Interviewer: The target is TusB, a sulfurtransferase complex subunit from Nitrospirota.

Its sequence is: MKTLHILRKTSEPIALEAIQSDPRAAVLLIQDAVLTKGVFPVETYACREDLDARGIDRSFRPVDYNDIARLIVEYDRVITW

The starting nanobody, numbered sequentially along the chain, is: QVQLVESGGGLVQAGGSLRLSCAASGSISNVNFMGWYRQAPGKQRELVAAIYSNGIPFYADSVKGRFTISRDNAKNTVYLQMNSLKPGDTAVYYCNLGKWEGNTRNRYWGQGTQVTVSS

A model of the two together, with the target as the first chain:
Amino acid sequence: MKTLHILRKTSEPIALEAIQSDPRAAVLLIQDAVLTKGVFPVETYACREDLDARGIDRSFRPVDYNDIARLIVEYDRVITW
Amino acid sequence: QVQLVESGGGLVQAGGSLRLSCAASGSISNVNFMGWYRQAPGKQRELVAAIYSNGIPFYADSVKGRFTISRDNAKNTVYLQMNSLKPGDTAVYYCNLGKWEGNTRNRYWGQGTQVTVSS
């Protein structure tokens, strides 16, 4: 089972714990979560529009709305935080 | 409980067409998407097409332009029109449904329907 975790802010301890315990998980950063300064131990995506709005030109794998729609369908389970 | 009933599979010659149907019933509130995956013998299951509850579809590159997904909301039914079929399209096709249960989107699967494309 592949789980996608969608984070909306930079500090979510319960989400981080869940992500660290599942090596098949992936992370999608949206809104203020794109400001995260660290790394996750799994594949990590970030919303292109949210990165651009905040002037961030590096870090994570950028994805647009079409990519995000495809990611959401491709994962067996999606959890929003 | 979510129940998904597929129909429309079968044997068809290359270049032919088939239309798959999948009717959803049971606890079907808060549907995120309905769609189709396929699995050929010895291969991993792959996304074919999906349609969101707002009607926006998307397709795997391998079927784009040949397959069309559509939905009848009154019947809670999704369709896959498959045109210009190739032997490489031979697989078991699985209907699937994603629905939100609180903050978690779960996925449910049909039993699958065989599509066989002969040369």

Designer: All structures and binding outcomes here are computed, and none has been measured.

Interviewer: Does R105->F, in the binder's CDR3, leave affinity intact?

Designer: No, predicted affinity drops sharply. R105 hydrogen bonds to the backbone of target I72, Y75 and D76, while its own backbone pairs with V78. With phenylalanine, no reliable complex emerges. The ring cannot donate hydrogen bonds, which probably explains the loss, so the starting design remains the reference.

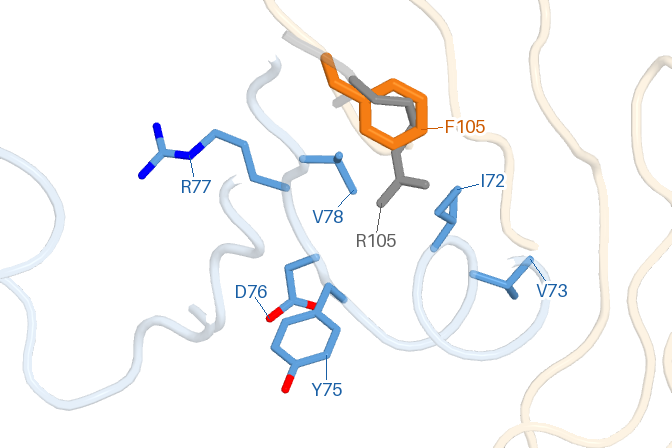
R105->F overlaid on the earlier pose near target I72, Y75, D76 and V78, with the old side chain gray, the new one orange and target residues blue. In every panel, a dashed line is a polar contact in that particular model; the text goes by what most predictions agree on, which may be fewer bonds.

Interviewer: Is the Y52->F variant, in CDR2, a poorer binder than the reference?

Designer: No, it is predicted to bind better, and becomes the reference. Phenylalanine gives up a hydrogen bond to the backbone of target A69 but still rests against A69 and V73. Binder Y37 also gains contact with target V73, and binder F58 with target N66. Perhaps burying the hydroxyl on this nonpolar patch costs more than its bond repays.

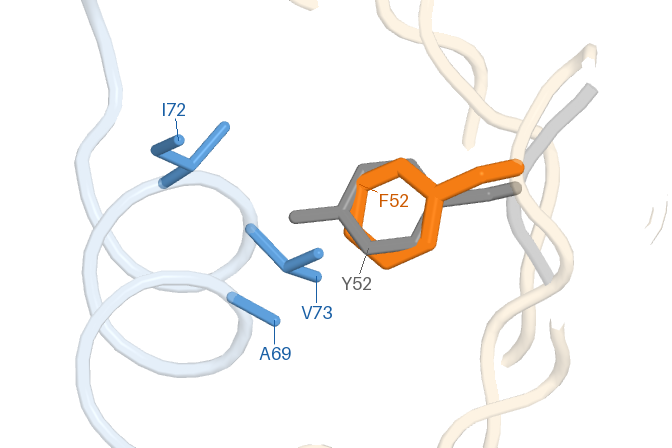
Y52->F beside target A69, I72 and V73.

Interviewer: Would you expect N32->W in CDR1, together with R107->I, to destabilise the complex?

Designer: Yes, it is likely much less stable, and the model cannot place the binder with confidence. N32 only grazes target I72, whereas R107 bonds to the backbone of V73 and E74 and lies against D76. Isoleucine cannot replace those bonds, though the bulky tryptophan may also interfere.

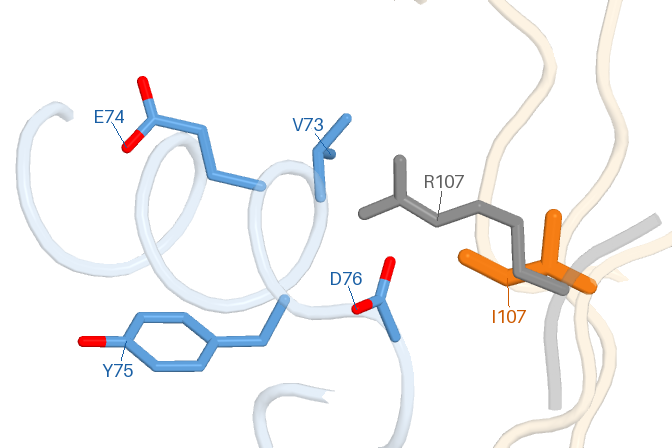
R107->I beside target V73, E74, Y75 and D76.

Interviewer: What does R105->Y do to affinity?

Designer: It lowers predicted affinity greatly, leaving the binding mode uncertain. In this reference, R105 bonds to the backbone of both I72 and Y75 on the target. One hydroxyl on a rigid ring seems a poor substitute for arginine's flexible reach and multiple donors.

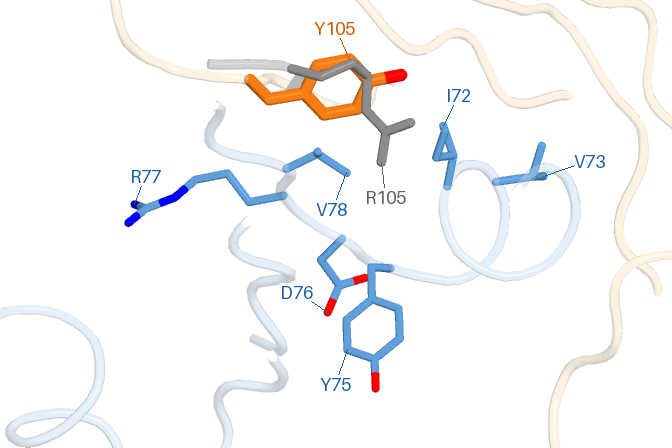
R105->Y overlaid on the earlier pose near target I72, Y75 and V78.

Interviewer: Does the variant with N103->A and R107->D lose affinity?

Designer: Yes, a large loss is predicted, with no dependable pose. N103 bonds to target T80 through both backbone and side chain, and alanine removes the side-chain option. Aspartate at 107 cannot donate to backbone carbonyls and would bring negative charge near target E74 and D76. Either change could contribute.

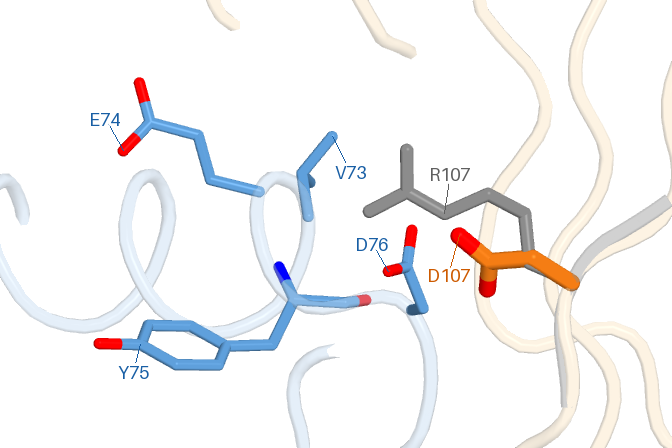
R107->D near target V73, E74 and D76.

Interviewer: Do F52->Y and N106->E leave affinity intact?

Designer: No, computed affinity falls steeply. N106 only brushes target D76 and R77, while glutamate forms a salt bridge with R77. Tyrosine regains its bond to target A69, and binder F58 loses target N66. Tyrosine was already the less favored residue at 52, but these contacts don't explain so large a drop.

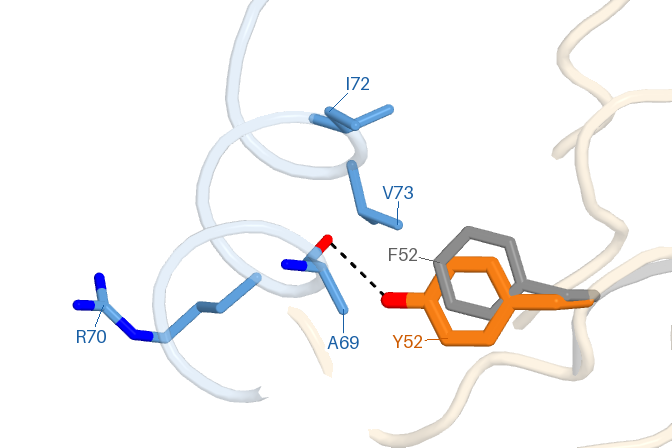
F52->Y beside target A69, R70, I72 and V73.

Interviewer: Is the R105->I variant a poorer binder?

Designer: Yes, far poorer in the prediction, with no convincing complex. Isoleucine could in principle lean on target V78 as arginine does, but it offers nothing to the backbone of I72 and Y75. Nonpolar contact alone appears insufficient here.

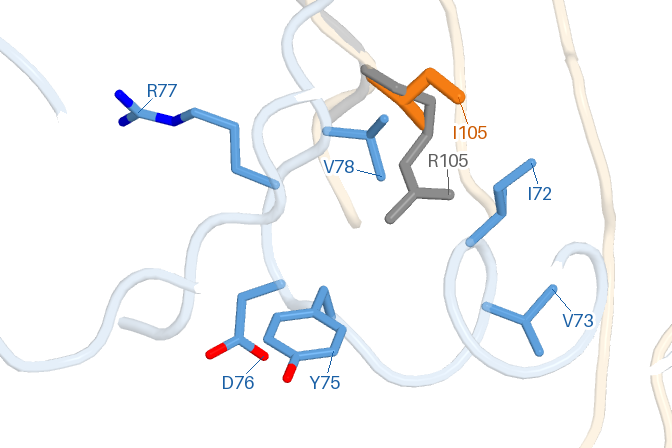
R105->I near target I72, Y75 and V78.

Interviewer: Would you expect F52->S with N103->L to destabilise the complex?

Designer: Yes, severe destabilisation is likely, and the pose is unresolved. Serine removes the ring covering target A69 and V73, while leucine removes the amide that bonds to target T80. Both losses are plausible causes, and this step cannot separate them.

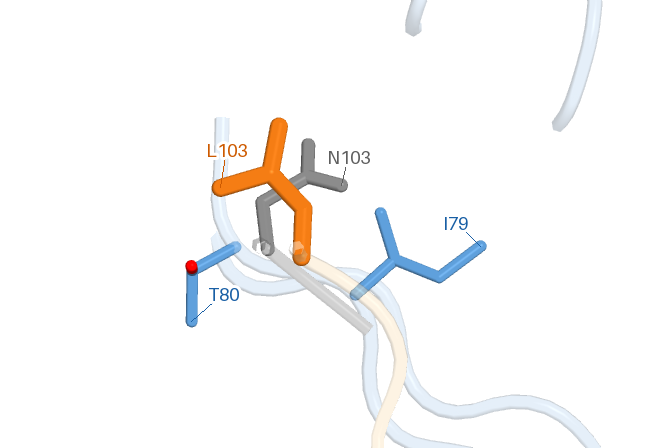
N103->L beside target I79 and T80.

Interviewer: What do T104->Y and R105->L do to affinity?

Designer: They lower it heavily in the model, which finds no trustworthy arrangement. T104 lies against target R77, where tyrosine would need much more room. Leucine removes the hydrogen-bonding tip of R105, which could be enough to explain the result, so we learn little about 104.

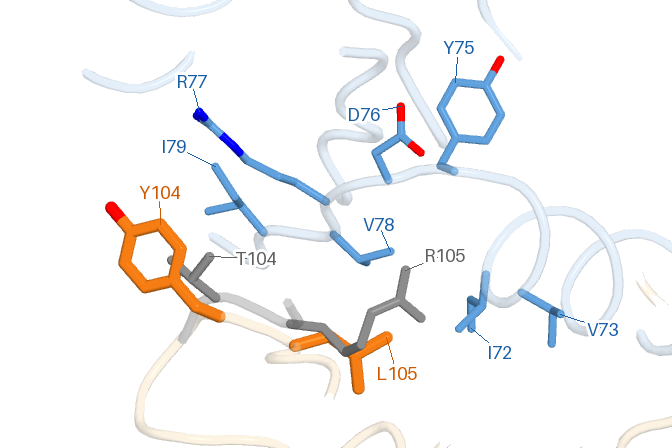
T104->Y and R105->L near target I72, Y75, R77 and V78.

Interviewer: Does the variant with F58->Y and N103->S lose affinity?

Designer: No, predicted affinity is about the same, and the reference stays. Tyrosine touches target N66 and R70 just as phenylalanine does. Serine keeps only the backbone pairing with target T80, and binder L47 gains contact with target E74. The asparagine side chain therefore looks dispensable, at least in this combination.

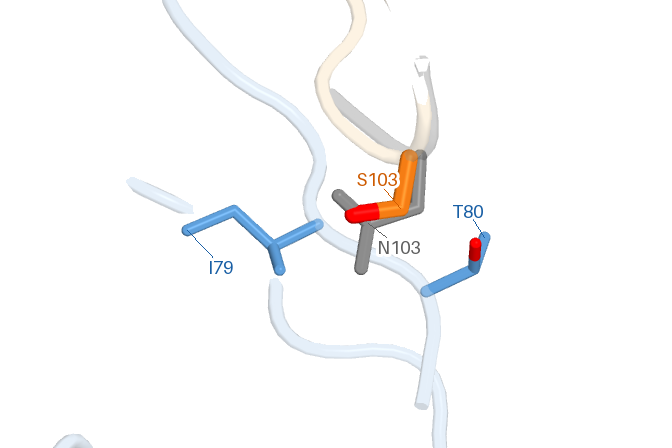
N103->S beside target I79 and T80.

Interviewer: Do R105->L and R107->Y leave affinity intact?

Designer: No, predicted affinity plunges, and the binder has no settled position. Between them, these arginines bond to the backbone of target I72, V73, E74 and Y75, where a helix ends. Exposed carbonyls at a helix end favor positively charged donors, and this pair removes both.

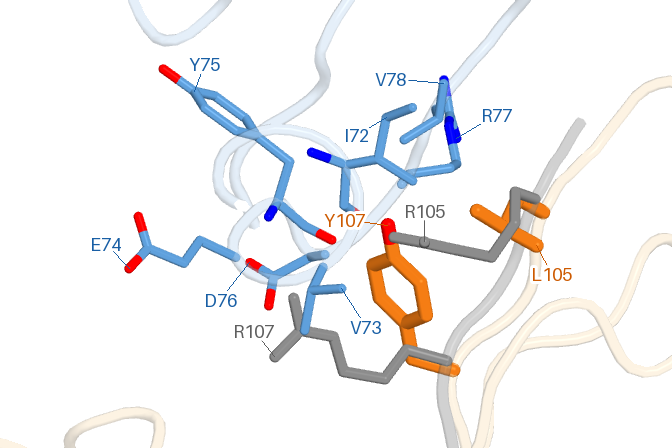
R105->L and R107->Y overlaid on the earlier pose near target I72 through V78.

Interviewer: Is the variant with F58->H and R105->N a poorer binder?

Designer: Yes, it is predicted to be much poorer, with no reliable structure. Histidine puts a more polar ring where F58 meets target N66 and R70. Asparagine can donate hydrogen bonds, but it is neutral and probably too short to bridge target I72 and Y75. Their separate effects are unknown.

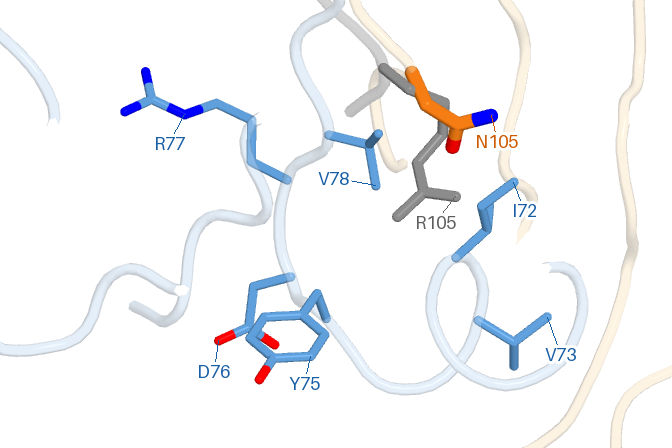
R105->N near target I72, Y75 and V78.

Interviewer: Would you expect F33->I in CDR1, with N103->H, to destabilise the complex?

Designer: Yes, it is likely less stable. Isoleucine still touches target V73, and histidine keeps the backbone bonds to T80 but loses the side-chain one. Binder F58 shifts from target N66 to V73, binder Y37 loses its packing against V73, and binder R107 loses its bond to target E74. The smaller residue at 33 may disturb the fit around V73, though histidine could share the blame.

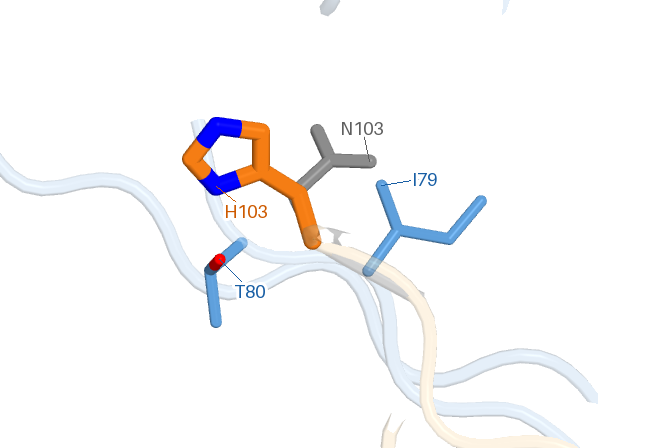
N103->H beside target I79 and T80.

Interviewer: What do W100->I and R107->E do to affinity?

Designer: They greatly lower predicted affinity, and no clear pose remains. W100 spreads across target V78 and T80, a surface isoleucine would cover less fully. Glutamate reverses the charge at 107 and cannot donate to the backbone of target V73 and E74. Both may matter.

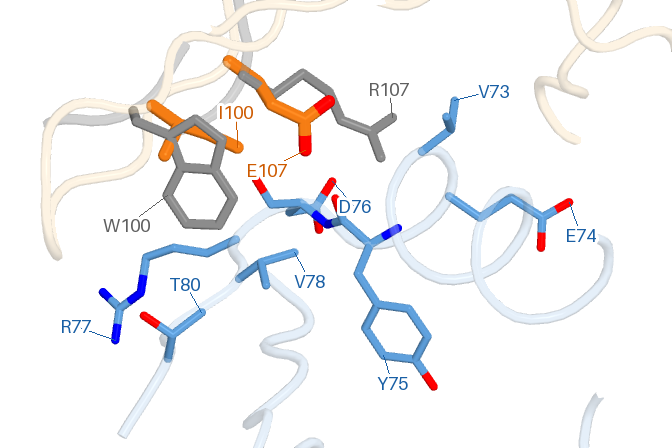
W100->I and R107->E overlaid on the earlier pose near target V73, E74, V78 and T80.

Interviewer: Does the variant with N106->D and R107->K lose affinity?

Designer: No, it gains predicted affinity, and both changes enter the reference. Aspartate turns a glancing contact into a salt bridge with target R77. Lysine loses the packing against target D76 but keeps the bonds to the V73 and E74 backbone. The pair apparently adds a charge match while preserving a positive donor. The earlier glutamate variant also bridged to R77, so that bridge alone guarantees nothing.

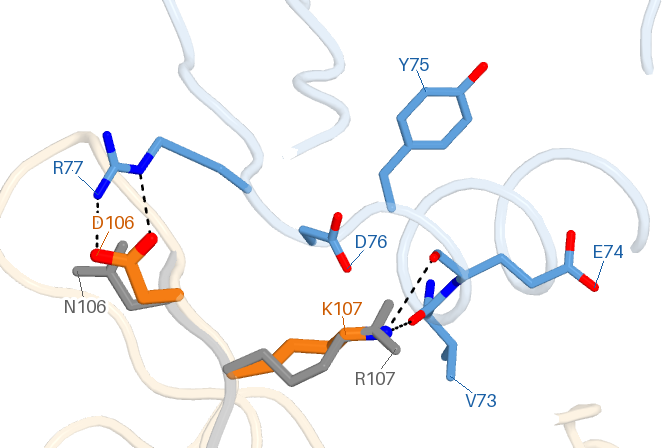
N106->D and R107->K near target V73, E74, D76 and R77.

Interviewer: Do F33->H and T104->V leave affinity intact?

Designer: No, modelled affinity drops a long way. Valine keeps contact with target R77 and adds I79, and binder R105 gains a bond to the target's D76 backbone. Histidine still touches target V73, but binder A50 loses V73 and binder F58 loses target N66. A polar ring may suit that nonpolar spot badly, although this step alone cannot show it.

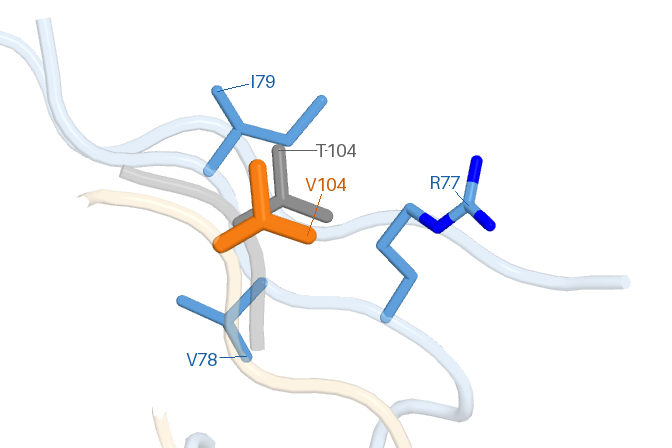
T104->V beside target R77, V78 and I79.

Interviewer: Is the variant with F58->V and T104->V a poorer binder?

Designer: No, it is predicted to be better, and becomes the reference. V104 again touches target R77 and I79, having a methyl in place of threonine's hydroxyl. V58 trades target N66 for A69 while keeping R70. Binder F52 now reaches target I72, and the backbone of binder Y59 bonds to target R70, suggesting that CDR2 sits closer. Neither valine earns sole credit, but the result points toward H33 as the previous step's problem.

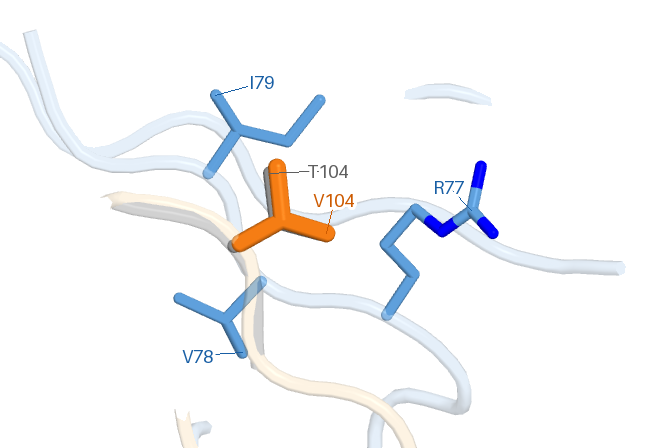
T104->V next to target R77, V78 and I79.

Interviewer: Would you expect N103->D with R105->Y to destabilise the complex?

Designer: Yes, strong destabilisation is likely, with no credible pose. Aspartate lacks the amide donor that N103 can offer the backbone of target T80. Tyrosine at 105 again forfeits arginine's bonds to target I72 and Y75, and was already very damaging alone, so aspartate's effect is hidden.

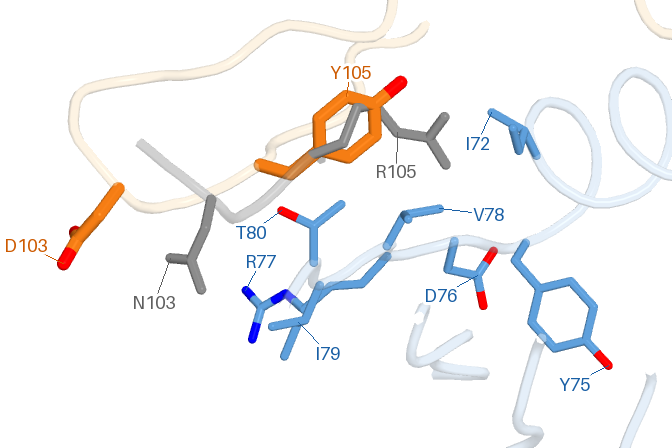
N103->D and R105->Y overlaid on the earlier pose near target I72, Y75, V78 and T80.

Interviewer: What do F33->S and D106->T do to affinity?

Designer: They lower predicted affinity substantially. Serine hardly reaches target V73, and threonine loses the R77 salt bridge without forming any lasting contact. Binder F52 also loses target I72. Binder R105 gains packing on I72, while the bond to target Y75 passes from R105 to K107. Losing nonpolar cover and a charge pair together plausibly explains the drop.

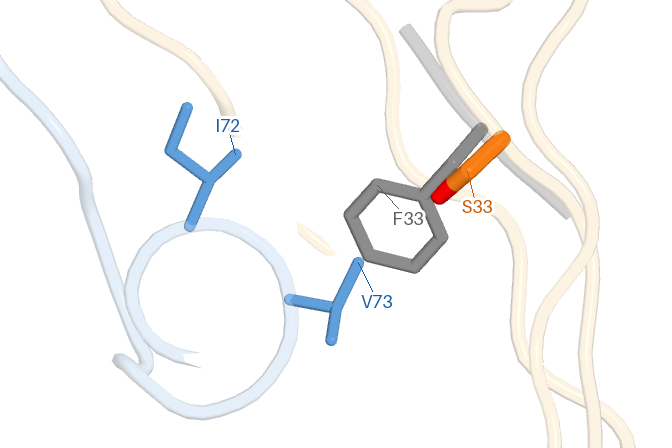
F33->S near target I72 and V73.

Interviewer: Which design comes out best overall?

Designer: The one carrying Y52->F, F58->V, T104->V, N106->D and R107->K. It has a confidently modelled interface and is predicted to bind far better than the start.

Its sequence is: QVQLVESGGGLVQAGGSLRLSCAASGSISNVNFMGWYRQAPGKQRELVAAIFSNGIPVYADSVKGRFTISRDNAKNTVYLQMNSLKPGDTAVYYCNLGKWEGNVRDKYWGQGTQVTVSS

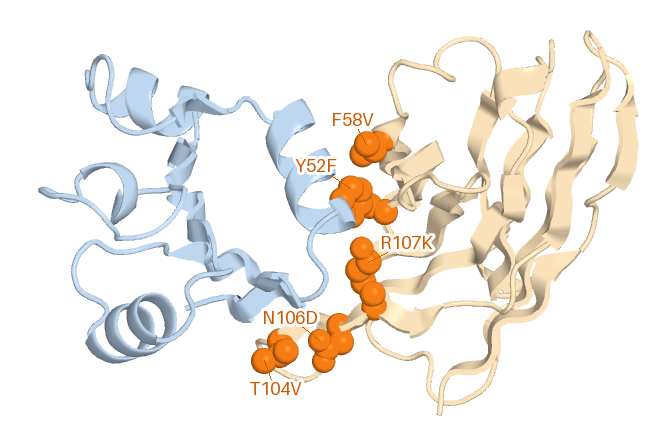
The whole final complex, with the target pale blue, the binder pale orange and side chains that differ from the start as orange spheres.

Interviewer: What does this target want from a binder?

Designer: The predictions favor nonpolar cover on the target helix around A69, I72 and V73, supplied by binder F33, L47, A50, F52 and V58. Phenylalanine is preferred to tyrosine at 52, and every variant replacing F33 fares worse, though always with a second change. Nearby, binder Y37 bonds to the target's V73 backbone, and binder Y59 and D61 engage target R70.

At the helix end, they favor long, positively charged donors for the target backbone. Arginine at binder 105 has the clearest support, since three single replacements each bring a large predicted loss. At 107, arginine or lysine fits.

Along the target strand from R77 to T80, they favor backbone pairing through binder 103 and 105, W100 over V78 and T80, valine at 104 against I79, and aspartate at 106 opposite R77. The support for those last two comes from paired changes.

They argue against replacing R105, against neutral or acidic residues at 107, and against small or polar side chains over target V73.